# Designing a nanobody against a Synechococcus pentapeptide repeat-containing protein

Target sequence: ARLIGADLSRANLSQANLSGADLSEAKLSEANLSQANLSEADLSGANLSKANLSGANLSGADLSRADLRGANLRGAKLGGTNLKGANLWGAKLSPGWDQFADLKGAILPDGAIHP

Starting nanobody, numbered sequentially along the chain: QVQLVESGGGLVQAGGSLRLSCAASGRKFSRYAMAWFRQAPGKEREFVAAVSINDRTEYADSVKGRFTISRDNAKNTVFLQMNSLKPEDTAVYYCAAGFVNYDLTSEEEYSYWGQGTQVTVSS

In silico complex, binder last:
């Protein structure tokens, strides 16, 4: 689906199938995306601050430069996810979350910048 | 969809070397973990080597120090350099790709598979 720049702030999208969707620059702050299928979606530049992404499938998704401050990412699948330049300050994540994602230039949950 | 095509297999004497290649078609090659598995006649398919999108590698204990996996994202290709080959390395070698979330060595993490290339090591 093509949803570039869409305003979906606070939308309830739990369990939605959004695989491969173009959500670049979408406004998704505080949206409920728990358990959504976002595999291979384009979320580059999206505002996901404080969004609920718990248990979401983000495998292969593009989250480059996305705002993920305060987002709940516990249990999310992040294998192959592009997080270059993403802002993860204050995000909640499961142990080992960073093993299989591309984090160059990202602001990590503790505020450090990933090299 | 990703399609994978292996090449470089063949017959080699024990102690010799082969270099396997796996060409991938499709977009987003750099986002896949890539792996080699192998299957000898009458045996289950087993893990050989893997490389993550972050260039982390894993090897089966039986090949450590002898095999090297590498990837060239510009050419959408993964390689397996196999040195000091032994007759027990004889198998069909499969290239695999997937979005690995938990374990680079687990077959279930890989969604796309090549058709395989035969490696035969004679004594």

All structures and binding outcomes here are predictions from modeling, not measurements.

## K28G+F99M

The starting design is the first reference. Its K28, in CDR1, grazes target E40, and its F99, in CDR3, rests against target E40, S59 and G60. K28G+F99M is predicted to leave the binder holding the target less tightly. G28 has no lasting contact, while M99 reaches the same residues as before. A flexible chain may cover this patch less well than a ring, but either change could be responsible.

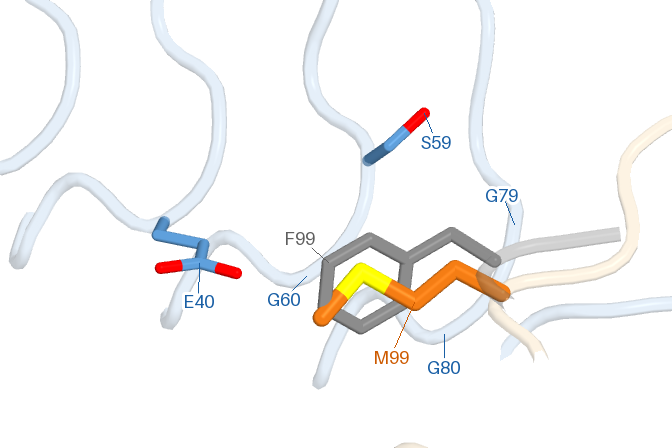
F99M near target E40, S59 and G60, with the old side chain gray, the new one orange and target residues blue. Here and below, any dashes link polar atoms that lie close in one sampled model; only those that persist from model to model count as bonds in the text.

## D103S

Binder D103, in CDR3, only brushes target F100. With D103S adopted, the binder is predicted to bind about as before. Serine makes the same faint contact, suggesting that the charge here matters little.

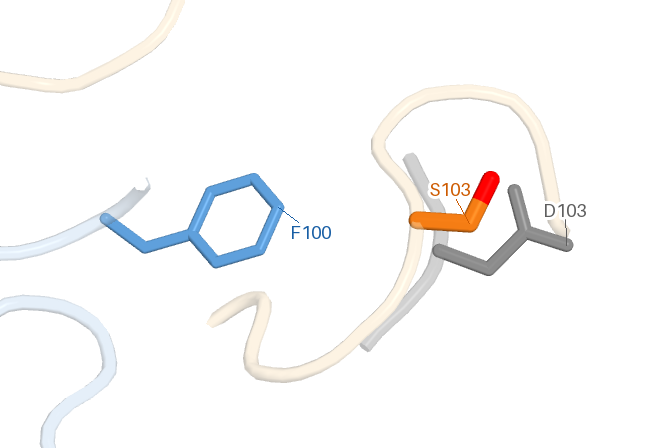
D103S beside target F100.

## F99K

This mutant puts lysine in place of the binder ring lying over target E40, S59 and G60. Predicted binding is greatly diminished, and no reliable bound arrangement emerges. Although lysine could in principle pair with target E40, the patch seems to need a broad surface more than a positive charge.

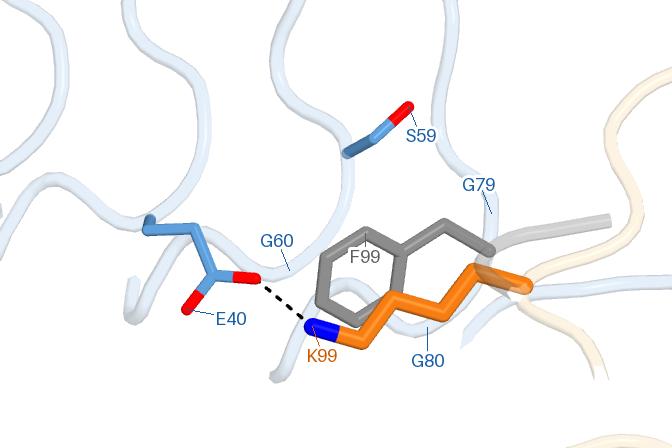
F99K near target E40, S59 and G60.

## R31Y+Y32T+Y102S

In CDR1, binder R31 forms a salt bridge with target D62, hydrogen-bonds to the target G60 backbone and leans on target G80. Binder Y32 skims target E40, and Y102, in CDR3, skims target K77 and F100. The mutant is predicted to bind less tightly.

Y31 meets target G80, N82 and D102 and hydrogen-bonds to N82, but both of arginine's polar links disappear. T32 loses its contact, and S102 only grazes target F100. The lost links may matter, though the three changes cannot be separated.

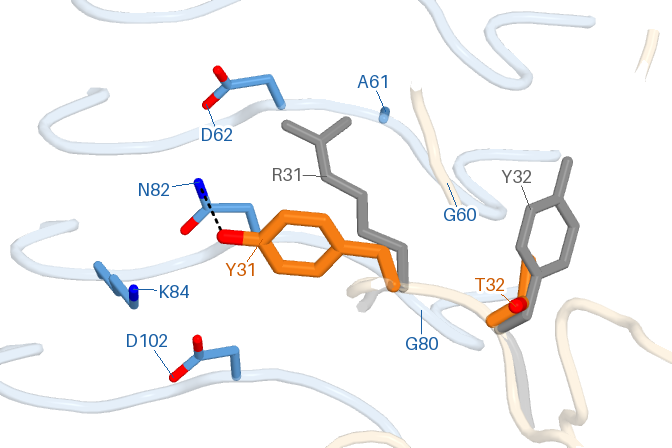
R31Y+Y32T near target G60, D62, G80 and N82.

## K28N+V100M+Y102L

Binder V100, in CDR3, sits against target F100, whereas K28 touches target E40 and Y102 touches target K77 and F100 only lightly. Once this variant is adopted, the binder is expected to bind far more loosely. Its placement is too uncertain to assign contacts. Methionine may crowd a spot suited to compact valine, but the other changes could contribute.

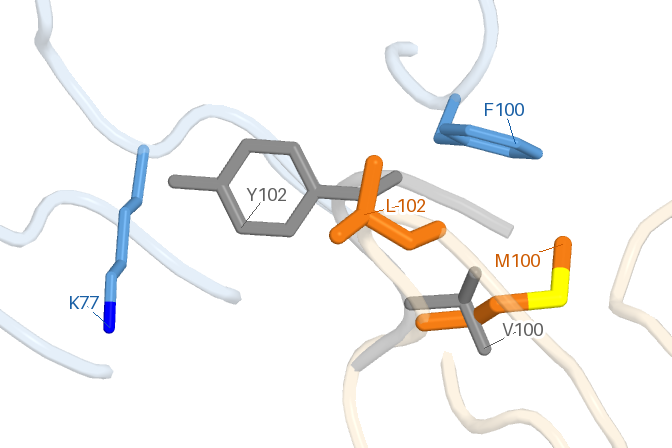
V100M+Y102L beside target K77 and F100.

## N101D

Binder N101, in CDR3, hydrogen-bonds to target S59 and the backbone of target L78 and G79, while lying against target K77. Modeled binding is diminished in N101D, with no dependable bound structure. Aspartate is similar in size but cannot donate side-chain hydrogen bonds, which backbone carbonyls here probably require.

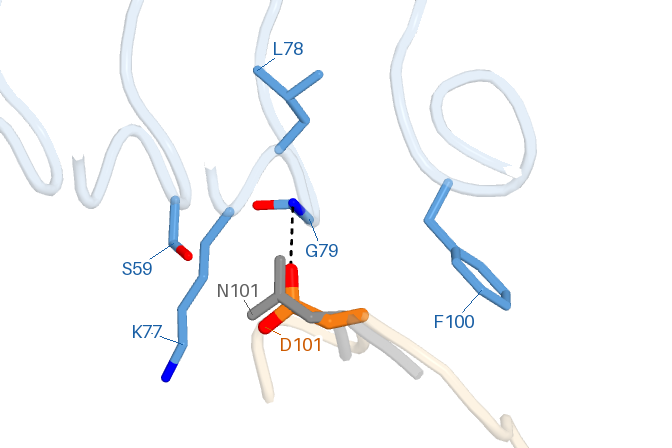
N101D among target S59, K77, L78 and G79.

## K28T+S52N

Binder K28 grazes target E40, and S52, in CDR2, has no persistent partner. K28T+S52N is expected to leave binding about as tight. T28 still grazes target E40, and N52 brushes target Q99 and F100. Nearby, binder I53 loses target F100, and binder N54 loses its bond to the target A101 backbone, so small gains and losses may cancel.

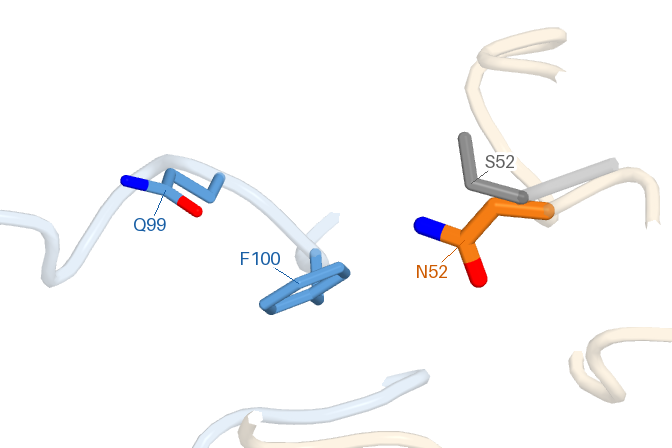
S52N near target Q99 and F100.

## R56T+Y102F

Binder R56, in CDR2, hydrogen-bonds to the target Q99 backbone, and Y102 lightly touches target K77 and F100. With both replaced, the binder is predicted to bind much as before. T56 gives up the bond, and F102 skims only target F100. Neither that bond nor the tyrosine hydroxyl appears essential.

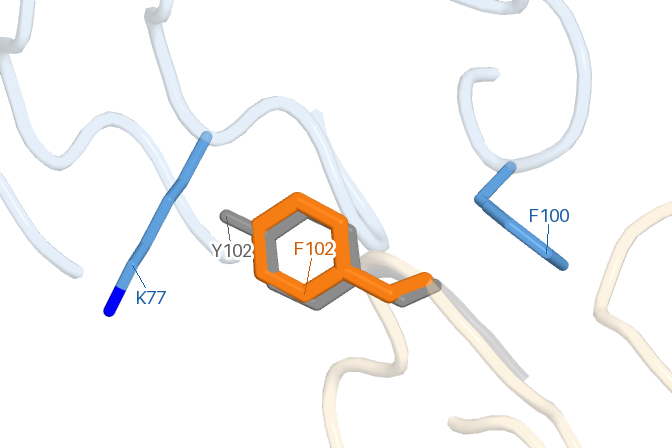
Y102F beside target K77 and F100.

## N101R

Arginine replaces the binder amide that links target S59, L78 and G79 beside target K77. Predicted binding is sharply diminished, and the complex cannot be modeled with confidence. Arginine can donate hydrogen bonds, but it is probably too long for this site and may be repelled by target K77.

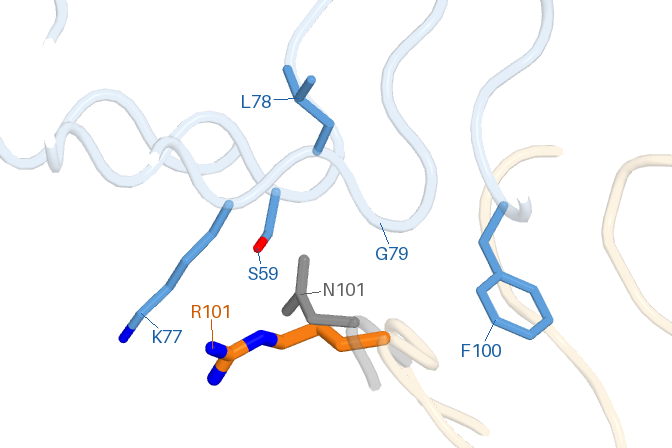
N101R among target S59, K77, L78 and G79.

## R56Q+F99G+N101Y

These changes remove binder R56, bonded to target Q99; F99, covering target E40, S59 and G60; and N101, bonded to target S59, L78 and G79. The mutant is predicted to bind far less tightly, and its position on the target is unresolved. Since binder position 56 has already tolerated threonine, the likelier causes are the missing ring at 99 and the bulky one at 101.

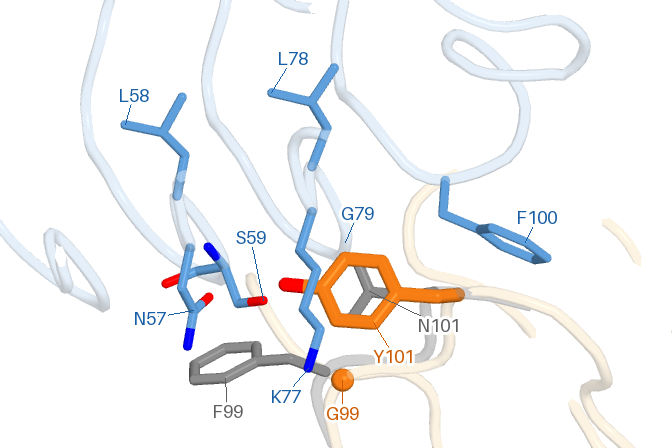
N101Y+F99G, overlaid on the reference's pose, near target S59, K77, L78 and G79.

## F99Y+N101Q

Binder F99 covers target E40, S59 and G60, while N101 bonds to target S59, L78 and G79. Once F99Y+N101Q is adopted, the binder is predicted to bind more tightly, and this mutant becomes the reference.

Y99 keeps the ring's contacts, reaches target G79 and hydrogen-bonds to target E40. Q101 preserves asparagine's bonds and its contact with target K77, and binder R31 now also rests on target G60. Both changes retain the chemistry these sites seem to need. The added bond is a plausible source of the gain, but neither change is tested alone.

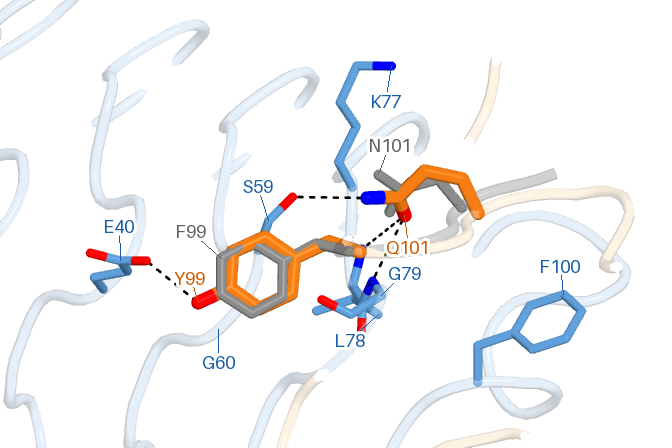
F99Y+N101Q near target E40, S59, G60, K77, L78 and G79.

## R31Y+R56F+Y99H

In this reference, binder R31 engages target G60 and D62, R56 only brushes target Q99 and F100, and Y99 bonds to target E40 while covering S59, G60 and G79. Modeled binding is roughly preserved in the mutant.

Y31 hydrogen-bonds to target D62 and N82, and F56 makes no lasting contact. H99 keeps the bond to target E40 but covers less surface. Binder Y32 gains a bond to target E40, while binder N54 loses one to the target Q99 backbone. These exchanges may balance.

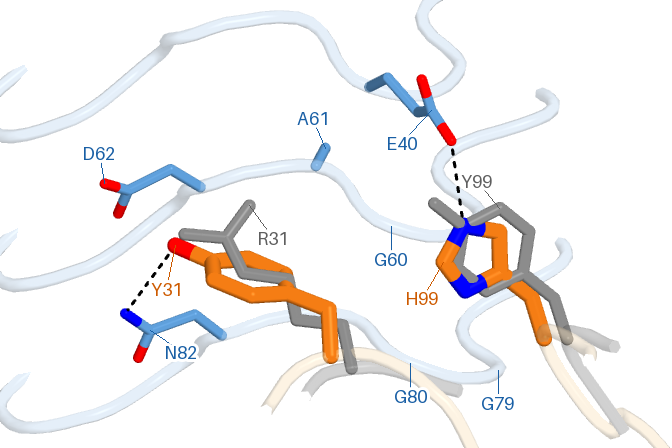
R31Y+Y99H near target E40, G60, D62 and N82.

## R31Q+I53T

Binder R31 bonds to the target G60 backbone and pairs with target D62, while I53, in CDR2, nestles against target G80 and F100. R31Q+I53T is predicted to leave the binder holding on about as tightly. Q31 exchanges the salt bridge for backbone hydrogen bonds to target G60, A61 and G80. The smaller, polar T53 keeps target G80 but loses F100, so one change may offset the other.

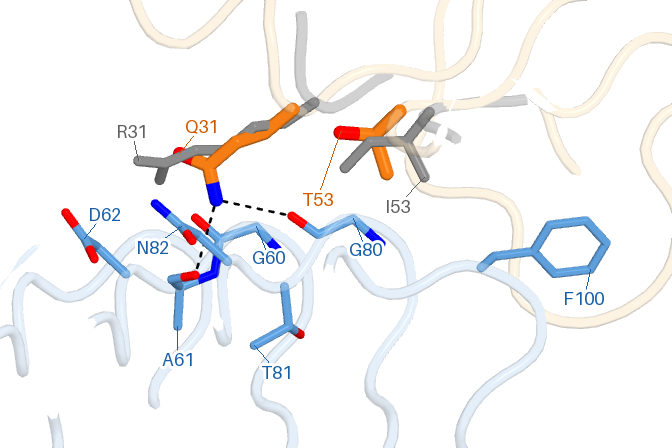
R31Q+I53T near target G60, A61, D62, G80 and F100.

## R31Q

Here binder R31, the partner of target G60 and D62, changes alone. With R31Q adopted, the binder is expected to bind more tightly, making this the reference.

Q31 again bonds to the backbone of target G60, A61 and G80. Binder K28 switches its backbone partner from target E40 to G60, and binder Y99 loses target G79. An amide both donates and accepts hydrogen bonds, which apparently suits this exposed backbone well enough to outweigh the lost salt bridge. The comparison also shows that I53T cancels the predicted gain, probably by giving up hydrophobic contact.

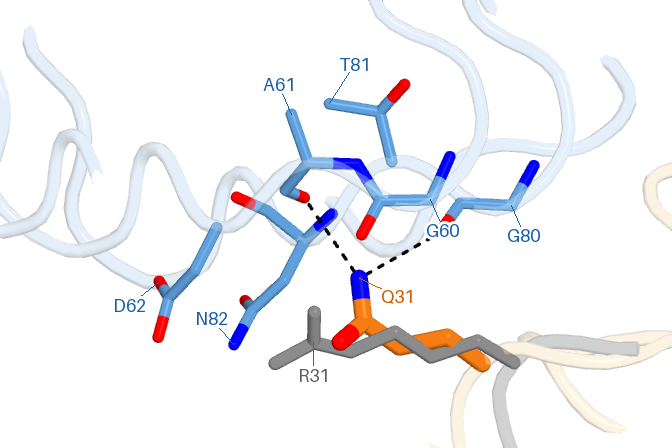
R31Q near target G60, A61, D62 and G80.

## N54H+Y99H

Binder N54, in CDR2, hydrogen-bonds to the target Q99 backbone, and Y99 bonds to target E40 while lying across E40, S59 and G60. The mutant's predicted binding is greatly diminished.

H54 bonds to the target A101 backbone instead, and H99 keeps its bond to target E40 with less surface contact. Binder K28 loses target E40 and G60, and binder I53 loses target G80. Because H99 is tolerated in an earlier mutant, suspicion falls on H54, although that mutant's other changes could have masked a cost.

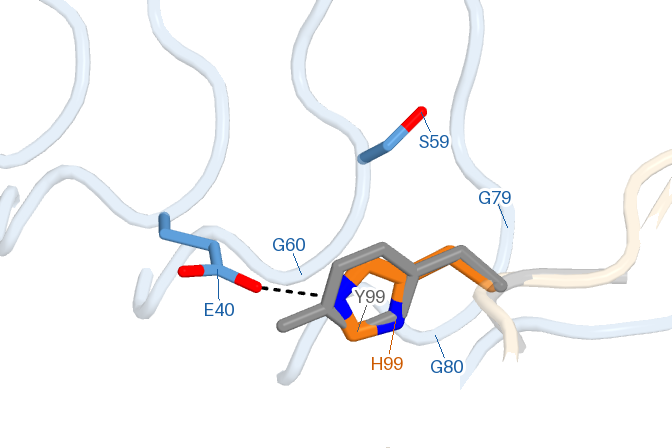
Y99H near target E40, S59 and G60.

## Y102F

Binder Y102 now makes glancing contact with target Q99 and F100. Removing its hydroxyl is expected to leave binding about as tight. F102 makes the same light contacts, suggesting that the hydroxyl has no important partner.

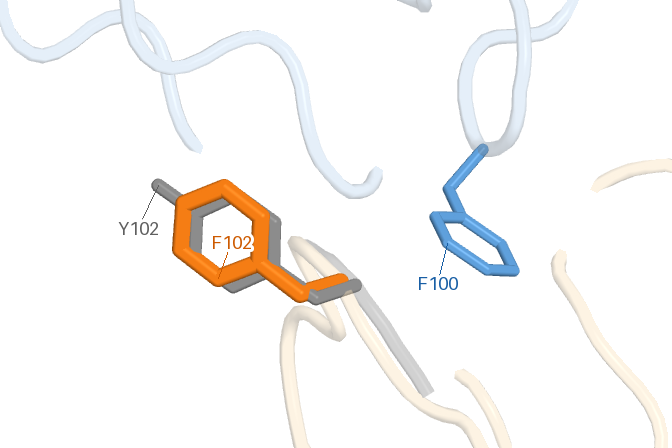
Y102F beside target F100.

## Y32R+I53L+Y102F

Binder Y32 grazes target E40, I53 lies against target G80, F100, A101 and D102, and Y102 brushes target Q99 and F100. Once this variant is adopted, the binder is predicted to bind more tightly, and it becomes the reference.

R32 forms a salt bridge with target E40, while L53 and F102 keep their predecessors' contacts. Y102F alone makes little difference, so the new charge pair is the likeliest explanation, though leucine may also fit better.

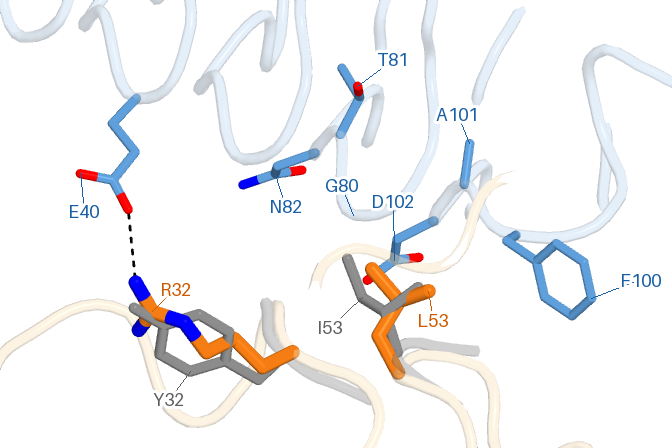
I53L+Y32R near target E40, G80, F100, A101 and D102.

## What this target wants from a binder

The best design overall carries R31Q+Y32R+I53L+F99Y+N101Q+Y102F. It has a confidently modeled interface and is predicted to bind far better than the starting nanobody.

Final sequence: QVQLVESGGGLVQAGGSLRLSCAASGRKFSQRAMAWFRQAPGKEREFVAAVSLNDRTEYADSVKGRFTISRDNAKNTVFLQMNSLKPEDTAVYYCAAGYVQFDLTSEEEYSYWGQGTQVTVSS

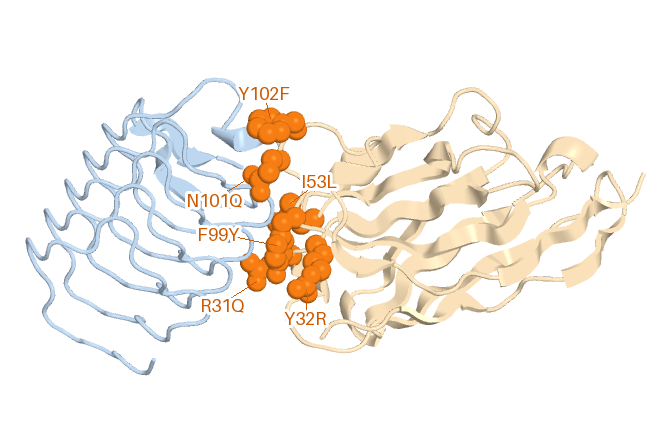
The final complex, with the target pale blue, the binder pale orange and side chains that differ from the start as orange spheres.

The predictions favor neutral amides facing the target's exposed backbone: binder Q31 at target G60, A61 and G80, binder N54 at target Q99 and A101, and binder Q101 at target S59, L78 and G79. Around target E40, they favor a positive charge at binder position 32 and a hydrogen-bonding ring, preferably tyrosine, at 99. Target F100 appears to want hydrophobic neighbors, supplied by binder L53, V100 and L104. Binder positions 56, 102 and 103 tolerate some substitutions.

The predictions argue against lysine at binder position 99, either charge at 101 and threonine at 53. Methionine or glycine at 99, methionine at 100, tyrosine at 101 and histidine at 54 also deserve caution, although each appears only alongside other changes.